# Interface substitutions in a minibinder against an Alteromonadaceae XRE family regulator

The starting design is a 64-residue helical minibinder, modelled against a mostly helical surface of an XRE family transcriptional regulator from Alteromonadaceae.

Target sequence: MIHSTYPPSVVIKAFTWAYQEVGLNQAEAADLLGVSETSLSQTTLLGFEHGTTEYRRQLSFIRMYHLLIALSEGDSASMQTWFQQYQSEIKTTPKNLCFTSDGIERVTDYLRELKQTVELRPSLSHLRSANANSTARVVTH

Starting binder: QSFAEFLLDPENEDKDLDAALEAQEKYMKNGGKKSFKEVRIEVYKERFPQFSEEEIREFYRYLQ

Co-folded model of the target and the binder:
């Protein structure tokens, strides 16, 4: 079980790093949390209180991001490409899915499946293979 | 079990999140003395001593 004892100020900083690393701006991050951009900008130092939906969604997003780091070894360019590119397995982009009701958890489950369907090699090849399959069908004969 | 395999194992997801949040908290308190990468490596080395510093550092080589 994760420790919900971490201060809201720590969680908001970790969330901010995570959403920037996958290529979201502040307006998109606010939409993901279900709050206005004004509300998010006013909380960047103090965060959202324990027990709120916003606090829990931040933790869920950070967890998803840490699985993505593990698969990409911290390469933000690959993470941004994967996050924003159509993935045939989920029939949408991971970014679009994250804006839906249980979407962060569904993306997290997809990342867990990527690990299971490929040998345990947490390298860029897992993300590159998924991205290539999505784009390689676009044109050819 | 490699460090990468450890981090991807569902049983360790909470441990990874805990370590990351501890690293974030310590980085906020360090007054700019160490980079975020260095603070993370230190926290992960302490929490997961079964892995060498070199292996952890190589895994996070792109982190700033």
């Amino acid at each position: 079980m994760i420790h919900s004892t971490y201060p809201p100020s720590v969680v908001i900083k970790a969330f901010t790093w995570a959403y920037q690393e996958v290529g979201l701006n502040q307006a998109e991050a606010a939409d993901l949390l279900g709050v206005s951009e004004t509300s998010l900008s006013q909380t960047t130092l103090l965060g959202f209180e324990h027990g709120t939906t916003e606090y829990r969604r931040q933790l869920s997003f950070i967890r998803m991001y840490h699985l993505l780091i593990a698969l990409s070894e911290g390469d933000s360019a690959s993470m941004q490409t994967w996050f924003q590119q159509y993935q045939s397995e989920i029939k949408t982009t991971p970014k679009n899915l994250c804006f839906t009701s249980d979407g962060i958890e569904r993306v997290t489950d997809y990342l867990r499946e990527l690990k299971q369907t490929v040998e345990l090699r947490p390298s860029l090849s897992h993300l590159r293979s998924a991205n290539a399959n999505s784009t390689a069908r676009v044109v050819t004969h | 079990q490699s460090f990468a395999e450890f981090l991807l194992d569902p049983e360790n997801e909470d441990k990874d999140l805990d370590a990351a949040l501890e690293a974030q908290e310590k980085y906020m308190k360090n007054g700019g003395k160490k980079s975020f990468k260095e603070v993370r490596i230190e926290v992960y080395k302490e929490r997961f001593p079964q892995f060498s510093e070199e292996e952890i550092r190589e895994f996070y080589r792109y982190l700033q």

All structures and effects on binding are computational predictions, not measurements.

Binder helix 2 supplies much of the interface. Its E13 and D14 form salt bridges with target R63, and E13 also pairs with target R112. Binder L17, A20 and L21 rest on target I62, H66 and Y6, respectively, while binder Q24 and M28 cover target V10 and K13. Binder L8 and F59 both reach target A70. Substitutions always refer to the binder, and each mutant is compared with its parent, the best design so far.

1. The predicted effect of L8V+L17F+L21Y on affinity is strongly detrimental. The shorter V8 gives up target A70 and L71, while both new rings contact target Y6 and I62. The binder shifts, and its Q24 leaves target V10 and K13. Added bulk may displace helix 2, although the three effects cannot be separated.

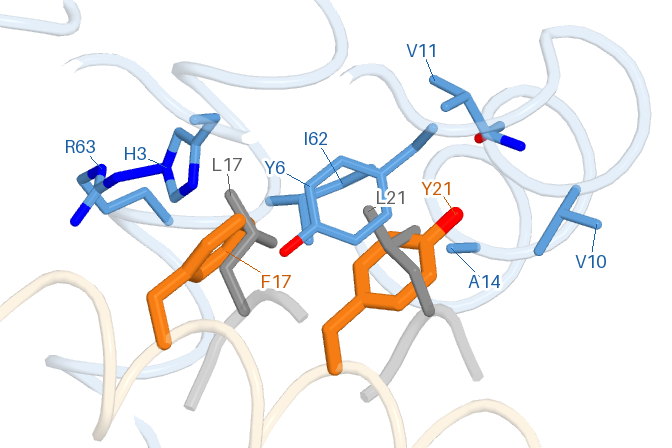
L21Y and L17F near target Y6, V10, I62 and R63, with old side chains gray, new ones orange and target residues blue. Here and below, any dashes link polar atoms that lie close in one sampled model; only those that persist from model to model count as bonds in the text.

2. The A4S+R40M+R47Y mutant is predicted to lose much of its affinity. M40 settles against target H66, which the arginine only grazed, but neither S4 nor Y47 holds a contact. The binder moves, taking its L8 off target A70 and L71 and its L17 off target I62. These nonpolar losses may outweigh the contacts gained.

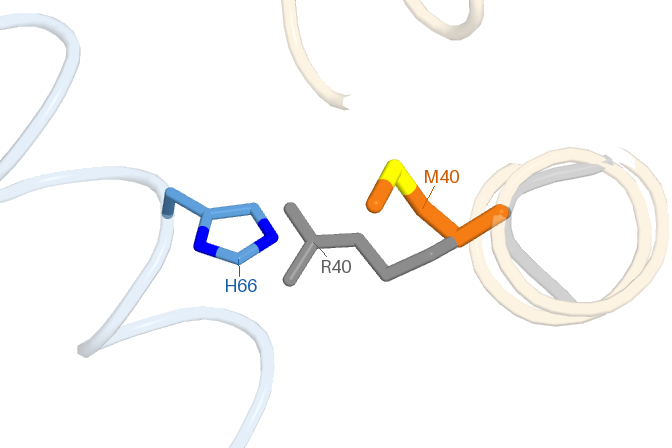
R40M beside target H66, with the old binder laid onto the new pose.

3. Against the parent, D9F+Q24F+R40Q loses heavily on predicted affinity. In the parent, binder Q24 lies against target V10, K13 and A14, while the other two positions are marginal. The mutant cannot be placed reliably, so no new contacts are available to explain the loss.

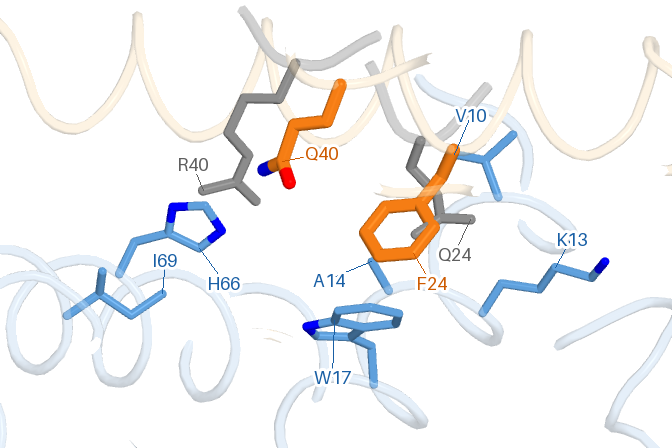
Q24F and R40Q with target V10, K13, A14, H66 and I69.

4. The computed effect of L21V+Q24L+F59H on affinity is detrimental. V21 retains target Y6, but L24 loses target V10, and H59 keeps target E73 while losing A70. Binder L17 also leaves target I62. Thinner nonpolar packing along helices 2 and 4 is a plausible cause.

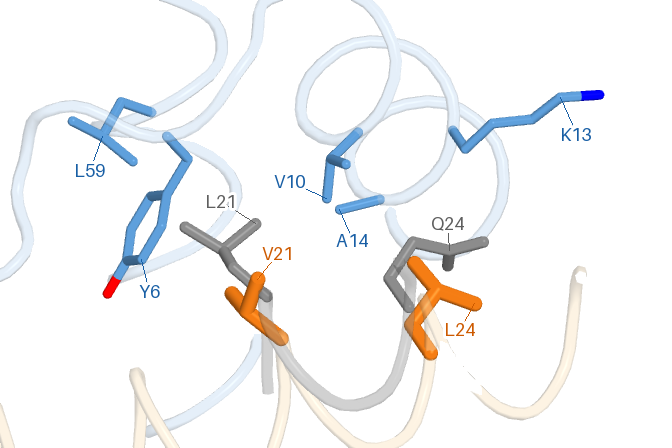
Q24L and L21V with target Y6, V10, K13 and A14.

5. The L8Y+L21R+E25D mutant is expected to bind far more weakly. Both leucines have hydrophobic partners in the parent, including target L71 and Y6, and binder E25 leans on target V10. No dependable binding arrangement emerges for the mutant, so the damage cannot be traced to one substitution.

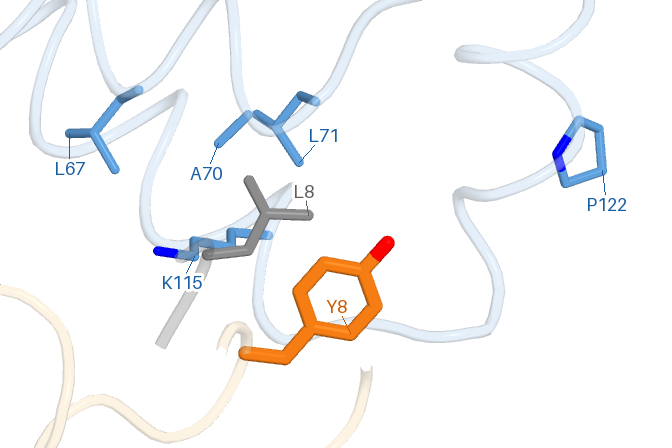
L8Y with target L67, A70, L71 and K115.

6. Compared with the parent, R40H+Y60F+L63Y wins on predicted affinity. In a shifted pose, H40 sits against target H66, while F60 gives up the tyrosine's contact with target I69. Binder L63 only brushed target W17, whereas Y63 hydrogen-bonds to the side chain and backbone of target H66 and lies on target I69 and A70. A ring bearing a hydroxyl may suit this mixed surface, though its contribution is not isolated. This mutant becomes the parent.

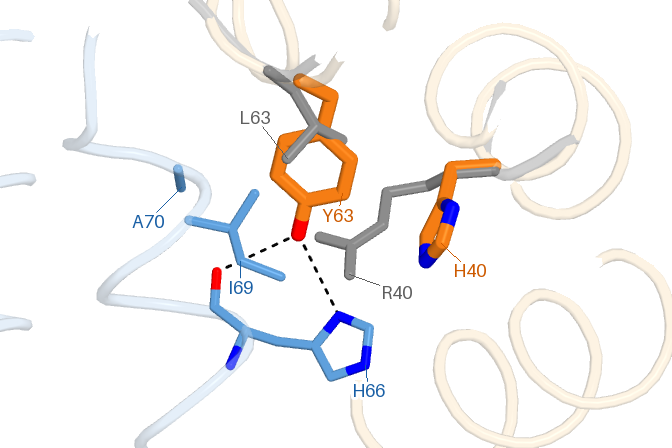
L63Y and R40H with target H66, I69 and A70, the old binder overlaid on the new pose.

7. The modelled effect of V39A on affinity is beneficial. Neither side chain makes a lasting target contact, so the gain is probably indirect, perhaps through how helix 3 settles within the binder. The pose adjusts, bringing binder A4 and F59 onto target E73 and binder E13 onto target L67. Binder Y63 now lies against target W17 and hydrogen-bonds to target Y65. V39A is carried forward.

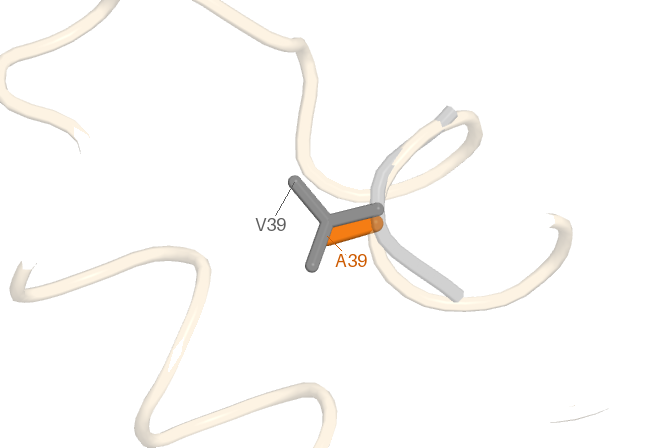
V39A with the old binder laid onto the new pose and no target residue near enough to draw.

8. The A20S+F36S+Y63M mutant suffers a large drop in predicted affinity. S20 still meets target H66, but S36 and M63 both abandon target W17, and the hydrogen bond to target Y65 disappears. Removing both aromatic partners of that tryptophan is a likely cause.

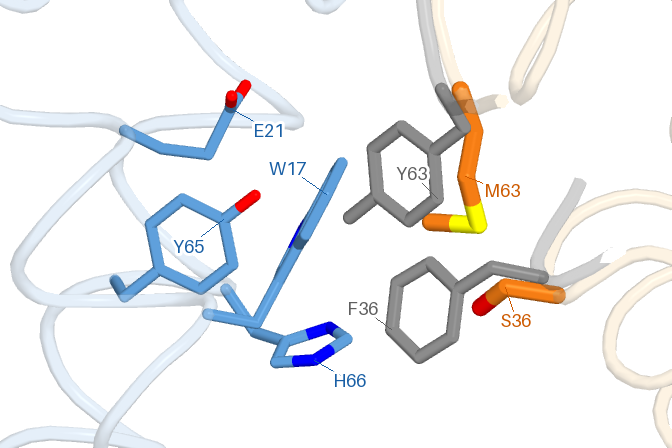
Y63M and F36S with target W17, E21, Y65 and H66.

9. Against the parent, A20Y+F36W+Q64L loses by a wide margin on computed affinity. Y20 keeps target H66 and adds target A14 and I62, W36 stays on target W17, and L64 sheds only a faint contact with it. The contacts do not explain the loss, although the larger rings may fit poorly.

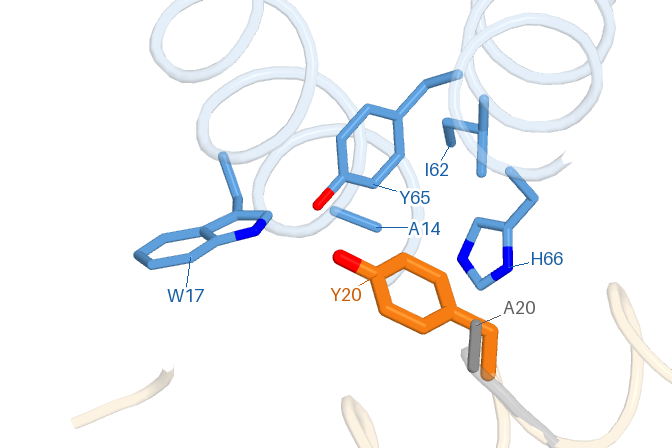
A20Y among target A14, W17, I62, Y65 and H66.

10. The expected effect of Y44T on affinity is severely detrimental. Binder Y44 only skims target H66, and T44 has no stable partner on the target. Despite some new contacts elsewhere, binder E13 loses its salt bridge to target R63 and binder A20 leaves target H66. The tyrosine may therefore support helix 2 in its binding position.

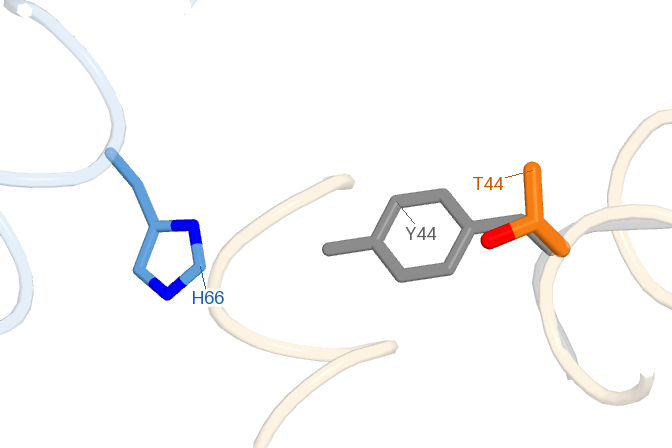
Y44T beside target H66.

11. The L8F+M28Y+R61Q mutant loses substantial affinity in the prediction. F8 misses target L71, Y28 trades target S9 and V10 for W17 and a hydrogen bond to the target K13 backbone, and Q61 drops the arginine's bond to the target E73 backbone. The pose also shifts, so the cost may be spread over several sites.

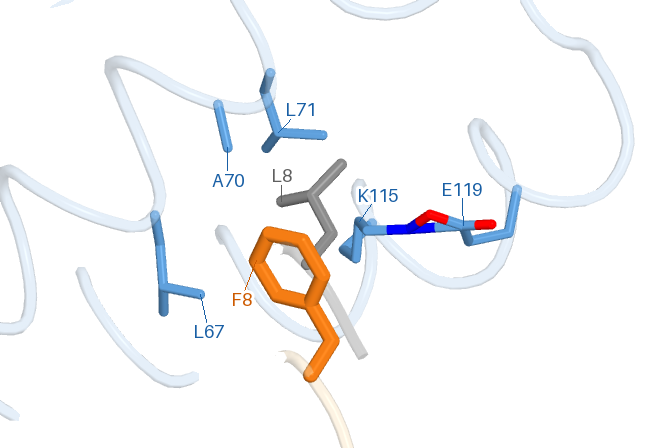
L8F with target L67, A70, L71 and K115.

12. Relative to the parent, R61D loses on predicted affinity. The hydrogen bond to the backbone of target E73 vanishes, as does the salt bridge from binder E13 to target R63. Aspartate cannot replace arginine as a hydrogen-bond donor, and its charge probably sits poorly near target E73 and D75.

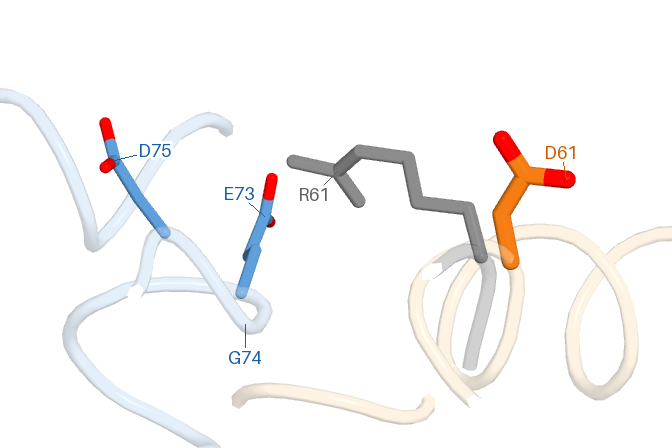
R61D with target E73, G74 and D75.

13. Essentially no effect on affinity is expected from A4I+F36Y+F59I. As the pose shifts, position 4 moves from target E73 to A70 and R121, and position 36 from target W17 to H66. I59 covers less than the phenylalanine but gains a hydrogen bond between its backbone and that of target G74. Gains and losses appear to cancel, and the parent is retained.

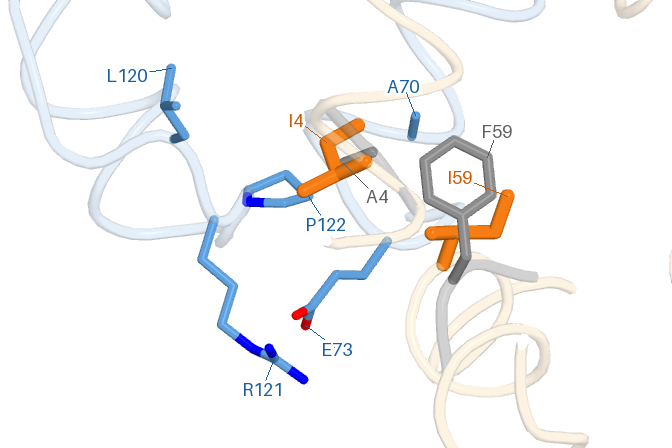
F59I and A4I with target A70, E73 and R121, the old binder overlaid on the new pose.

14. The L8W mutant is predicted to keep about the same affinity. The tryptophan preserves contacts with target A70, L71 and K115 and exchanges target L67 for V118. The site seems to accept a large ring without rewarding it, and the substitution is not kept.

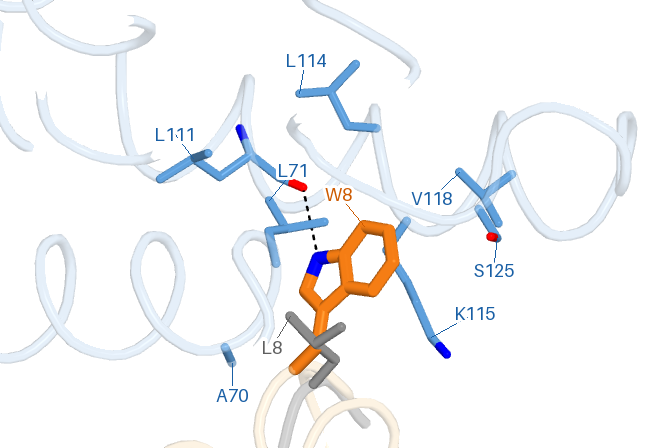
L8W with target A70, L71, K115 and V118.

15. Against the parent, D18A falls far behind on modelled affinity. Alanine still touches target Y6, but the main-chain hydrogen bond to that residue is gone. Further away, binder A4 and R61 release target E73. The aspartate may help set the orientation of the whole binder.

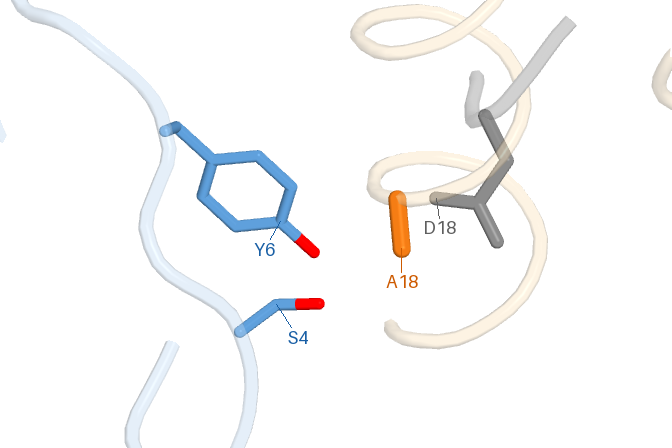
D18A with target S4 and Y6.

16. The predicted effect of L8G+D16N+E25A on affinity is beneficial. G8 retains only glancing contact with the leucine's partners, N16 loses the hydrogen bond to target H66, and A25 stays on target V10. Elsewhere, the backbone of binder E5 bonds to target K115, binder P10 meets target R112, and binder D18 now bonds to target Y6 through its side chain. These adjustments may outweigh the local losses, and all three substitutions are kept.

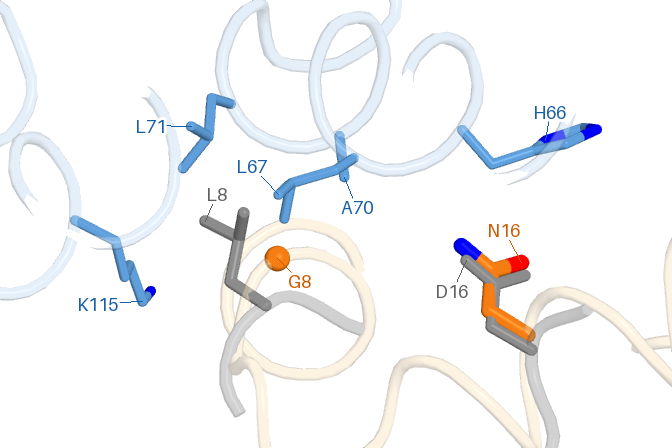
L8G and D16N with target H66, L67, A70, L71 and K115.

The best design overall is L8G+D16N+E25A+V39A+R40H+Y60F+L63Y. Its interface is confidently modelled, and it is predicted to bind far better than the starting design.

Final binder: QSFAEFLGDPENEDKNLDAALEAQAKYMKNGGKKSFKEAHIEVYKERFPQFSEEEIREFFRYYQ

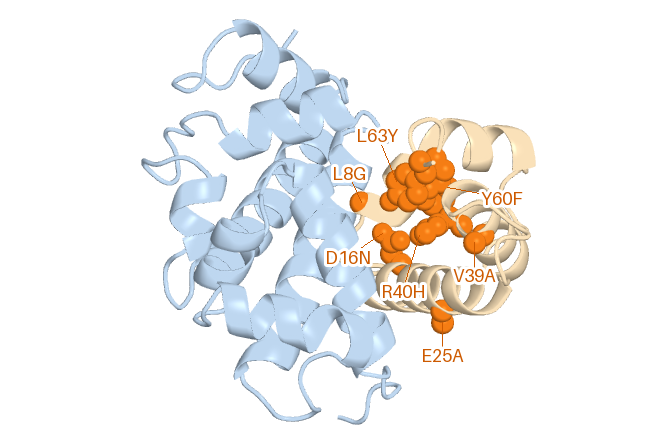
The final complex, with the target pale blue, the binder pale orange and side chains that differ from the start as orange spheres.

Against this target, the predictions favor a binder whose helix 2 presents acidic E13 and D14 to the target's R63 and R112 patch, with binder D18 hydrogen-bonding to target Y6. Binder L17, A20, L21, Q24 and M28 complete that face. Every mutant that puts an aromatic ring at one of these five positions fares much worse, though always with other substitutions present.

The predictions also favor aromatic binder residues F36 and Y63 at target W17, a hydrophobic residue at binder position 59 over target A70, and a donor such as binder R61 at the target E73 backbone. Within the binder, a small A39 and a large Y44 are preferred despite little direct contact, while position 8 can hold either glycine or tryptophan. The clearest things to avoid in the binder are removing the D18 carboxylate, shrinking Y44 to threonine and placing an acid at position 61.